Designing an antibody Fv against a Mycobacteroides abscessus DUF3310 protein

The target is a Mycobacteroides abscessus protein of unknown function (DUF3310): MTVAYDPVHRPLHYNNHPSGIECIEVTRLLCYDTGNATKYVWRRGDKGNPAQDLDKSLFYLADARNNVPECRYVPQRAVELLYRVAAAEPDPDAAKFYTAVAEMQWDAAEDAVRKLRAAFPV

The starting binder, with heavy and light chains each numbered sequentially: VH: EVQLVQSGAEVKKPGESLKISCKGSGYISTSDWIGWVRQMPGKGLEWMGIIFLYSLNTRYSPSFQGQVTISADKSITTAYLQWSSLKASDTAMYYCARIALGGGPGAIDLWGQGTLVTVSS VL: DIVMTQTPLSSPVTLGQPASISCRSSQSLLYFGETNLFSWLQQRPGQPPRLLIYEASNRASGVPDRFSGSGAGTDFTLKISRVEAEDVGVYYCMQDFELPITFGGGTKVEIK

Modelled complex:
């Protein structure tokens, strides 16, 4: 089942992902670049510009790939959380992103962000 | 008790296809990763690739990309290693192994008993 | 790919004497300055490998305390304080810092 997102109008009680996991619980386990890439997918549209957030996510994924070899690794604790996040994620492209990060499939992670980005032509 | 149980030894001719299996018994999470390792006679261990049971995605070591197919049926917690056309150089012992996820170690903590594949005329 | 270099290739040892095996990685295996993503495996004759040491220094369940691992970053050592007959086999170092996982070439421990 897919839940429609309204990135401009978030519900009053929107504090956590539907998994019950907070963004920081995942991102503090990740290297800087991967953590930021994940944050920008997780919180896309919080400031009313989801296209910009997703462009930032792509920037951090590319920077990790090109410049930060330690970002190739995702620790097991982050993998477990990311799988739970993916399982509860209503947007199928966001779910693919979280799974790709958990599995260190960086091409697939970028592709998922690009698909999410395509929903917000500017 | 958690075990990886592999299919039995195989004797094949060059050019034949083969699919060997690795079945988890006891607790094997769909979040676990299953890898395949080759050991040629008298040689060391070689990582072939991995399947992520959650997604069924695979990732191959570069020297094995395009040489084998790794797959799984997660409804029966079984991973597979498959050749479309065997070569004599595929003669080896093949192990499956689990990388357990969670709060524990990230190392390979569970190994199958091995499947000997012999490819000869 | 991360290259793992083991020495020696063979370690014949008198029963009850110590053995020491070295492994060097082509890059640091230290994650967040804290955790070495490095393991030692034991393969007894005719058996599958088994996990011996994980995160460089932690013994896996059921591994006797005569086995110890040390080192960090790029240089790692496995020691067997008093070799017993059941310790005969091949020992491999392994990194799981990145995919593909890579192994050292192995060190054969045998009784002389």
């Amino acid at each position: 089942m897919t839940v429609a997102y309204d990135p401009v109008h978030r519900p009053l009680h929107y504090n956590n992902h539907p998994s019950g996991i907070e963004c920081i619980e995942v991102t503090r386990l990740l290297c800087y670049d991967t953590g930021n890439a994940t944050k920008y997918v997780w919180r896309r549209g919080d400031k009313g510009n989801p296209a910009q957030d997703l462009d930032k996510s792509l920037f951090y994924l590319a920077d990790a790939r090109n410049n930060v070899p330690e970002c190739r690794y995702v620790p097991q604790r982050a993998v477990e959380l990311l799988y739970r996040v993916a399982a509860a994620e209503p947007d199928p492209d966001a779910a693919k992103f979280y799974t790709a990060v958990a599995e260190m499939q960086w091409d697939a992670a970028e592709d998922a962000v690009r698909k999410l980005r395509a929903a917000f032509p500017v | 008790e958690v075990q990886l149980v592999q299919s039995g030894a195989e004797v094949k001719k060059p050019g034949e296809s083969l699919k060997i299996s690795c079945k988890g018994s006891g607790y094997i999470s769909t979040s676990d990763w299953i890898g395949w390792v080759r050991q040629m006679p008298g040689k060391g261990l070689e990582w072939m690739g991995i399947i992520f049971l959650y997604s069924l995605n695979t990732r191959y070591s570069p020297s094995f990309q395009g040489q084998v197919t790794i797959s799984a049926d997660k409804s029966i917690t079984t991973a597979y290693l498959q050749w479309s056309s065997l070569k004599a150089s595929d003669t080896a012992m093949y192990y499956c192994a689990r990388i357990a996820l969670g709060g524990g170690p990230g190392a390979i903590d569970l190994w199958g008993q091995g499947t000997l594949v012999t490819v000869s005329s | 790919d991360i290259v793992m270099t083991q020495t020696p290739l063979s370690s014949p040892v008198t029963l009850g004497q110590p053995a020491s095996i070295s492994c060097r990685s082509s890059q640091s295996l230290l994650y967040f300055g804290e955790t070495n993503l490095f393991s030692w495996l034991q393969q007894r004759p005719g058996q599958p490998p088994r996990l011996l040491i994980y995160e460089a220094s932690n013994r896996a369940s059921g591994v006797p305390d005569r086995f110890s691992g040390s080192g960090a970053g790029t240089d790692f050592t496995l020691k067997i304080s008093r070799v017993e007959a059941e310790d005969v086999g091949v020992y491999y170092c392994m990194q799981d810092f990145e995919l593909p996982i890579t192994f050292g070439g192995g060190t054969k421990v045998e009784i002389k």

All structures and outcomes here are computed rather than measured, and real binding may differ.

Heavy Phe52 in CDR-H2 rests against target Glu103, and heavy Gly104 in CDR-H3 grazes target Gln76. Are Phe52→Arg and Gly104→Thr together expected to enhance or reduce affinity?

Result: Expected to reduce it greatly, so the starting design remains the parent, the best design so far. No reliable pose emerges, leaving no contacts to show which mutation is responsible.

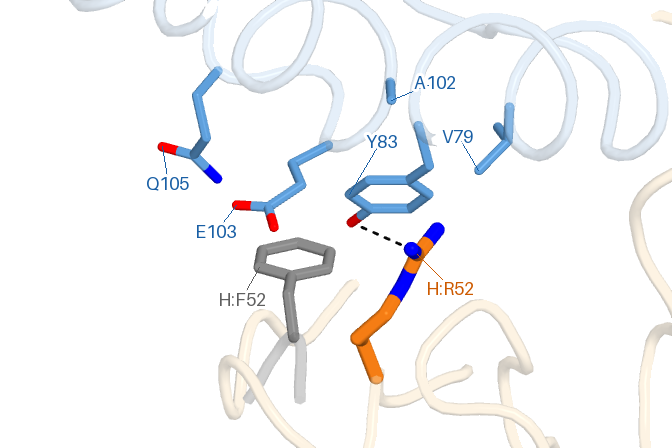
Heavy Phe52→Arg near target Tyr83, Glu103 and Gln105, with the old side chain gray, the new one orange and target residues blue. Only one of the repeated predictions is pictured each time, with dashes for its possible hydrogen bonds; the text goes by what most predictions agree on, which may be fewer bonds.

The backbone of heavy Gly106 in CDR-H3 hydrogen-bonds to target Gln76, while light Phe97 in CDR-L3 lies against target Glu70. How would binding shift with Gly106→His and Phe97→Arg?

Result: It would likely weaken sharply. The binder cannot be placed confidently, so crowding at the glycine and loss of the aromatic ring are only possible explanations.

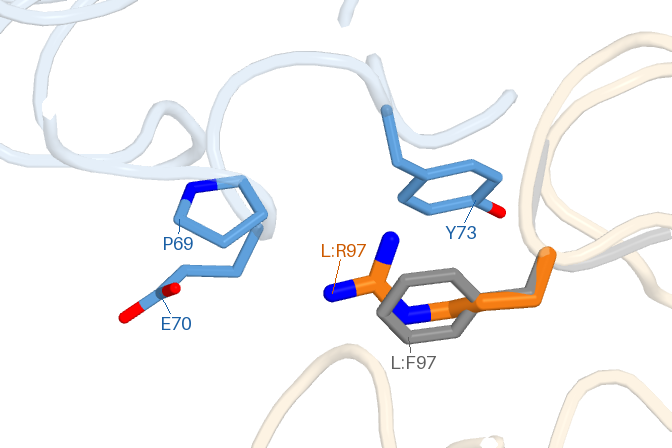
Light Phe97→Arg, laid onto the earlier pose, near target Pro69, Glu70 and Tyr73.

Heavy Leu101 in CDR-H3 contacts Gln76 and Val79 on a target helix. Is Leu101→Ala a favourable change?

Result: Yes, predicted to be strongly favourable, and this becomes the parent. Alanine keeps only the Val79 contact. Leucine may be too bulky to let the surrounding loops settle against the target.

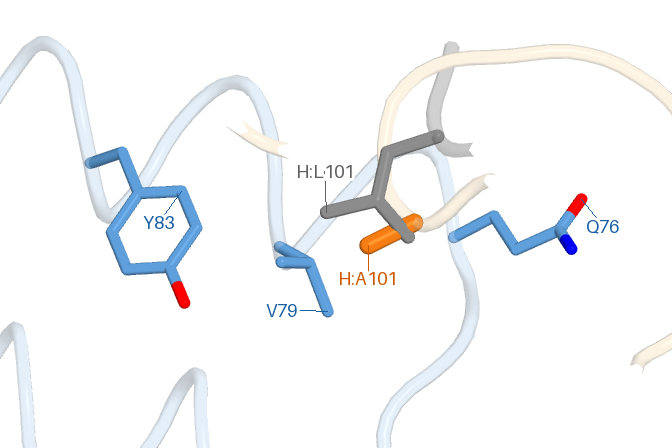
Heavy Leu101→Ala near target Gln76, Val79 and Tyr83.

In CDR-L1, light Leu30 makes no steady contact. Light Phe32 covers target Leu29, Leu30 and Cys31, and its backbone hydrogen-bonds to target Glu70. Should light Leu30→Ile with Phe32→Pro enhance or reduce affinity?

Result: A large reduction is expected. Proline touches Glu70 without the hydrogen bond, and neighbouring light Tyr31 loses its hold on target Cys31 and Glu70. Proline, which lacks a backbone NH, is the likelier cause, though it is not tested alone.

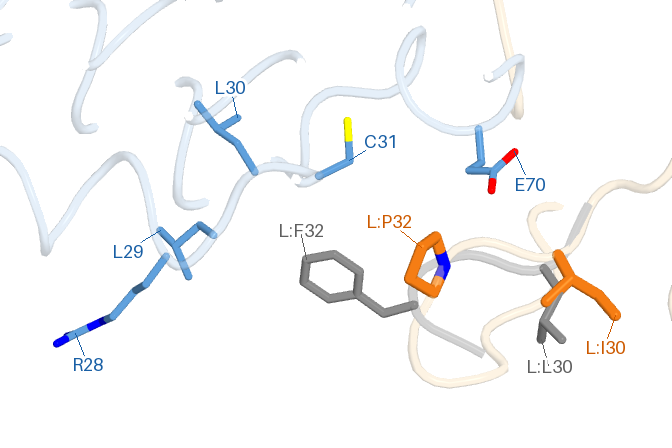
Light Phe32→Pro and Leu30→Ile near target Leu29, Leu30, Cys31 and Glu70.

In CDR-H2, heavy Phe52 leans on target Glu103, and heavy Thr58 just reaches target Gln105. How would binding respond to Phe52→Leu and Thr58→Lys?

Result: It would likely weaken greatly. Leucine may be a poor substitute for a flat ring, but there is no dependable pose, and lysine could also be responsible.

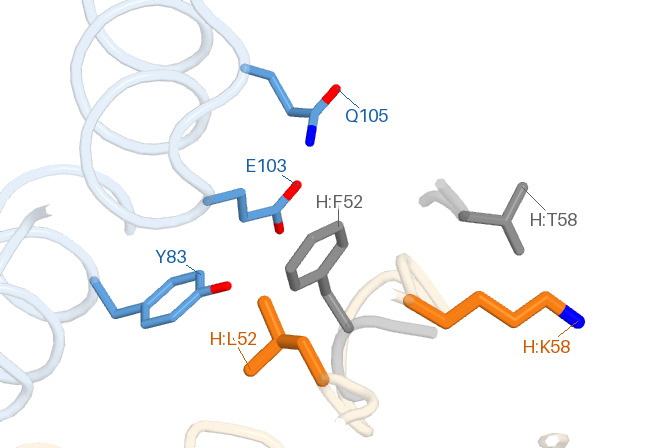
Heavy Phe52→Leu and Thr58→Lys near target Tyr83, Glu103 and Gln105.

Light Thr35 in CDR-L1 has no lasting contact, and light Asp96 in CDR-L3 brushes target Tyr73. Would you call Thr35→Gln with Asp96→Thr favourable?

Result: Yes, predicted to be favourable, and both join the parent. Each new residue only grazes Tyr73, but light Phe97 now packs against it and the backbone of heavy Gly102 hydrogen-bonds to it. Heavy Arg59 moves its hydrogen bond from the target's Met104 backbone to Gln105. The benefit may be indirect, through repositioned loops.

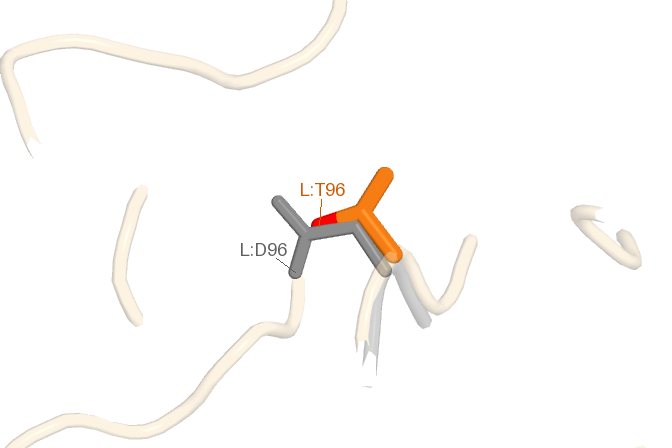
Light Asp96→Thr, with no target residue close enough to draw.

Heavy Phe52 now contacts target Glu103 and Gln105, while heavy Ala100 in CDR-H3 skims target Gln76. Are Phe52→Tyr and Ala100→Glu expected to raise or lower affinity?

Result: Expected to lower it severely. The added hydroxyl or the new charge might be hard to accommodate, but no trustworthy pose is available to tell.

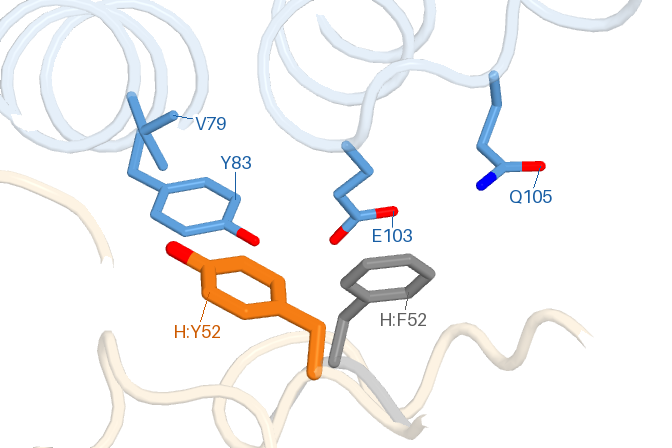
Heavy Phe52→Tyr, laid onto the earlier pose, near target Tyr83, Glu103 and Gln105.

Heavy Arg59 in CDR-H2 lies along target Gln105 and hydrogen-bonds to it. How would binding shift with Arg59→Leu?

Result: It would probably change little, and the parent stays. Leucine scarcely reaches Gln105, heavy Phe52 loses its contact there, and heavy Ala101 leaves target Val79. These contacts seem dispensable.

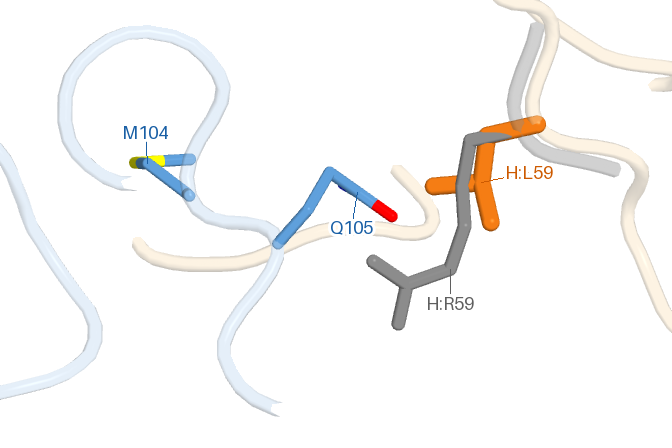
Heavy Arg59→Leu near target Met104 and Gln105.

In CDR-L1, light Phe32 covers target Leu29 through Cys31 and bonds to Glu70, while light Leu37 meets target Tyr73. Is Phe32→Arg with Leu37→Phe favourable?

Result: No, predicted to be unfavourable. Phe37 still meets Tyr73, but Arg32 trades the old contacts for a hydrogen bond to the target's Leu30 backbone. Light Tyr31 and heavy Gly102 lose their bonds to target Cys31 and Tyr73, respectively, and heavy Tyr54 leaves target Thr99. The new bond apparently cannot compensate.

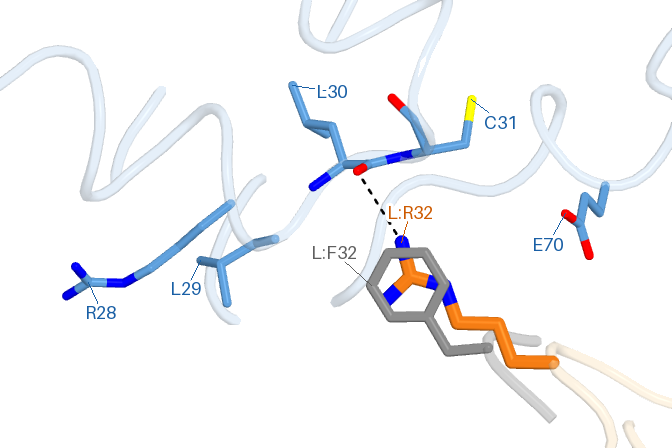
Light Phe32→Arg near target Leu29, Leu30, Cys31 and Glu70.

Heavy Ala101 touches target Val79, and light Phe97 spans target Pro69, Glu70 and Tyr73. Should Ala101→Val with Phe97→Val enhance or reduce affinity?

Result: A large reduction is expected. Val101 keeps its contact, but Val97 merely brushes Tyr73, and heavy Gly102 loses its bond there. Lost aromatic packing and renewed bulk in CDR-H3 could both contribute.

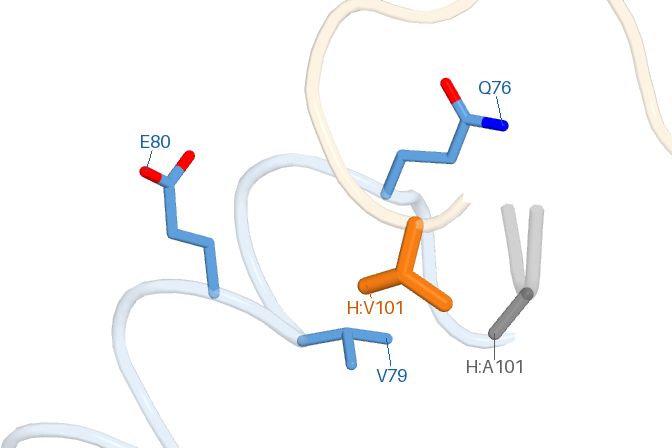
Heavy Ala101→Val, with the old binder laid onto the new pose, near target Gln76, Val79 and Glu80.

Light Tyr31 in CDR-L1 hydrogen-bonds to the target backbone at Leu29 and Cys31 and nestles against Glu70, Tyr73 and Pro75. Heavy Ala101 sits on target Val79. What would light Tyr31→Trp and heavy Ala101→Ser do to binding?

Result: It would likely weaken. Serine still touches Val79, but tryptophan retains only Tyr73 and Pro75, and light Phe97 loses its packing on Tyr73. The larger ring may fit poorly, though serine's polarity could also matter.

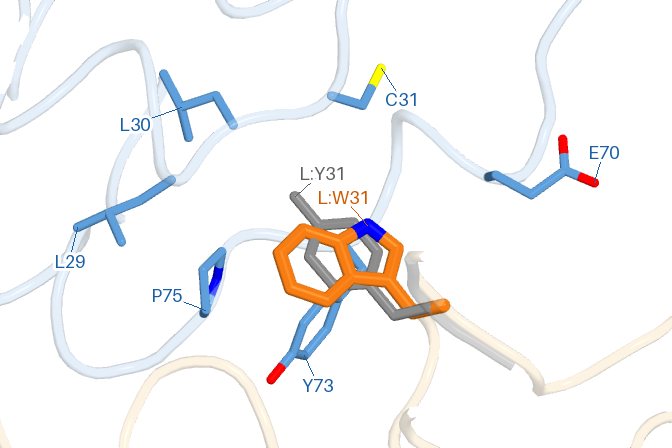
Light Tyr31→Trp near target Leu29, Cys31, Glu70, Tyr73 and Pro75.

Heavy Gly102 in CDR-H3 hydrogen-bonds through its backbone to target Tyr73. Is Gly102→Ser favourable?

Result: Predicted to be neutral, so it is not kept. Serine loses that bond and lightly touches target Gln76 and Glu80, suggesting the bond contributes little.

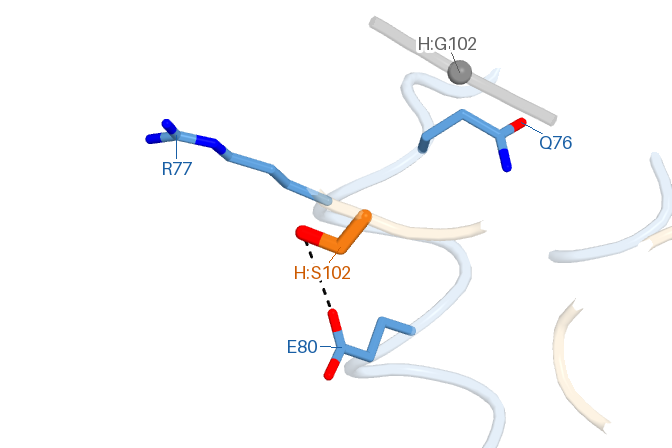
Heavy Gly102→Ser, with the old binder laid onto the new pose, near target Gln76, Arg77 and Glu80.

Light Tyr31 and Phe32 both engage target Leu29, Cys31 and Glu70. Are Tyr31→Phe and Phe32→Asn expected to enhance or reduce affinity?

Result: Expected to do neither, and the parent stands. Phe31 loses the hydrogen bonds but packs against target Cys31, Glu70, Tyr73 and Pro75. Asn32 keeps only the backbone bond to Glu70. That bond and the ring at 31 may matter more than the tyrosine hydroxyl or the ring at 32.

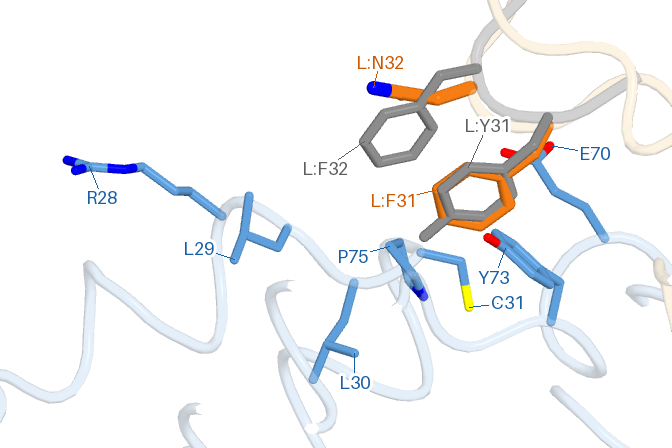
Light Tyr31→Phe and Phe32→Asn near target Leu29, Cys31, Glu70, Tyr73 and Pro75.

Light Tyr31 bridges the target's Leu29 and Cys31 backbone and its Glu70, Tyr73 and Pro75 surface. How would binding shift with Tyr31→Arg alone?

Result: It would likely weaken greatly. Arginine keeps only Tyr73, and heavy Trp33, Tyr54 and Arg59 also lose contacts. A flexible, charged side chain seems unable to replace a ring that helps seat the whole binder.

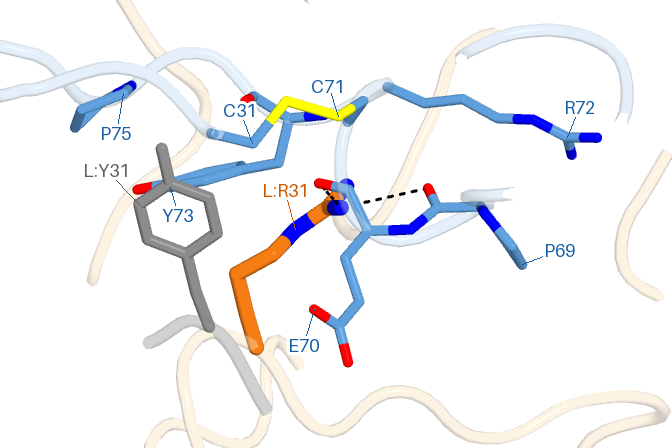
Light Tyr31→Arg near target Cys31, Glu70, Tyr73 and Pro75.

Light Leu37 contacts target Tyr73, and light Leu99 in CDR-L3 rests on Met104 in a target loop. Is Leu37→Val with Leu99→Trp favourable?

Result: Yes, predicted to be favourable, and both are carried forward. Those contacts persist, and tryptophan adds a hydrogen bond to the target's Glu103 backbone. Light Gln35 now packs against and bonds to Tyr73, and the heavy Thr58 backbone bonds to target Gln105, while heavy Trp33, Ala101 and Gly102 give up contacts. Tryptophan's ring NH offers a donor that leucine lacks, and valine may make room for Gln35, so either could help.

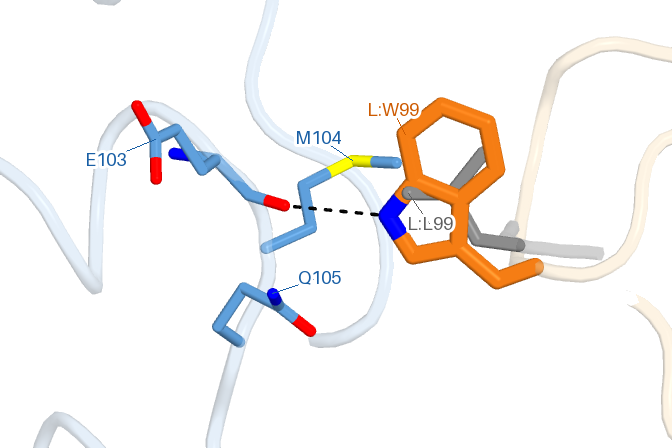
Light Leu99→Trp near target Glu103, Met104 and Gln105.

Light Phe32 still covers target Leu29 through Cys31 and bonds to Glu70. Should Phe32→Leu enhance or reduce affinity?

Result: Neither is expected, and the parent is retained. Leucine packs only against Cys31 but preserves the backbone bond to Glu70, again suggesting that this ring is optional.

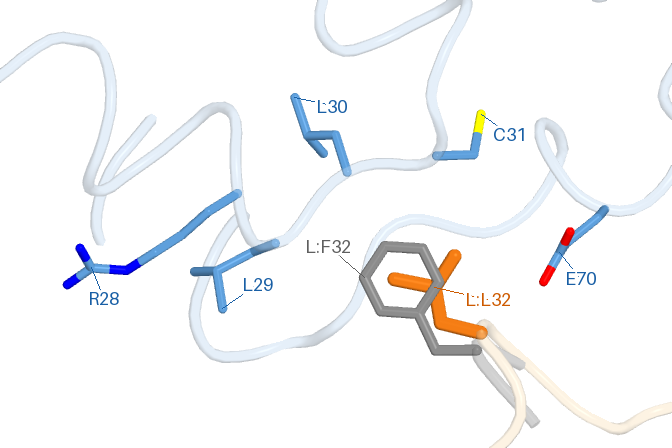
Light Phe32→Leu near target Leu29, Leu30, Cys31 and Glu70.

The best design, predicted to bind far better than the start, carries heavy Leu101→Ala and light Thr35→Gln, Leu37→Val, Asp96→Thr and Leu99→Trp: VH: EVQLVQSGAEVKKPGESLKISCKGSGYISTSDWIGWVRQMPGKGLEWMGIIFLYSLNTRYSPSFQGQVTISADKSITTAYLQWSSLKASDTAMYYCARIAAGGGPGAIDLWGQGTLVTVSS VL: DIVMTQTPLSSPVTLGQPASISCRSSQSLLYFGEQNVFSWLQQRPGQPPRLLIYEASNRASGVPDRFSGSGAGTDFTLKISRVEAEDVGVYYCMQTFEWPITFGGGTKVEIK

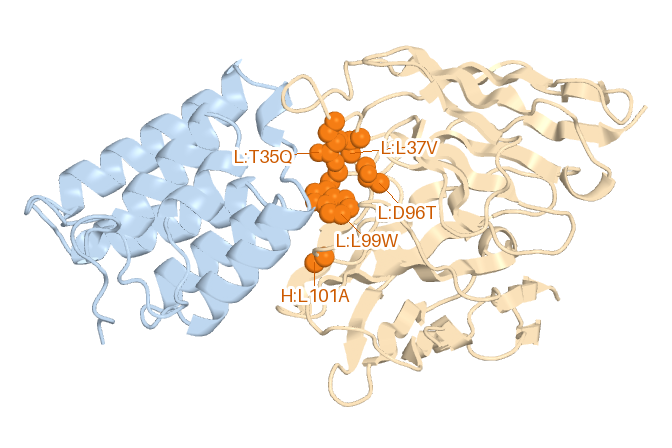
The final complex, with the target pale blue, the binder pale orange and side chains that differ from the start as orange spheres.

The predictions favour a small side chain at heavy 101, beside target Gln76 and Val79. In the confidently modelled final interface, heavy Trp33, Phe52 and Tyr54 supply aromatic packing around target Tyr83 and Glu103, while heavy Ser55 and Asn57 hydrogen-bond to Glu103. Of these aromatic and polar residues, only Phe52 is varied, and every replacement fares badly, though always alongside another mutation.

On the light chain, the predictions favour tyrosine or phenylalanine at 31 and a residue at 32 that preserves the backbone bond to target Glu70. They also favour keeping Phe97, and taking Gln35 with Thr96 and Val37 with Trp99, around target Tyr73 and Met104. Light Glu98 forms a salt bridge with target Arg72, though its importance is untested. They argue against leucine at heavy 101 and arginine at light 31 and, less certainly because the mutations are paired, against tryptophan at light 31, proline or arginine at light 32, and removing the ring at light 97.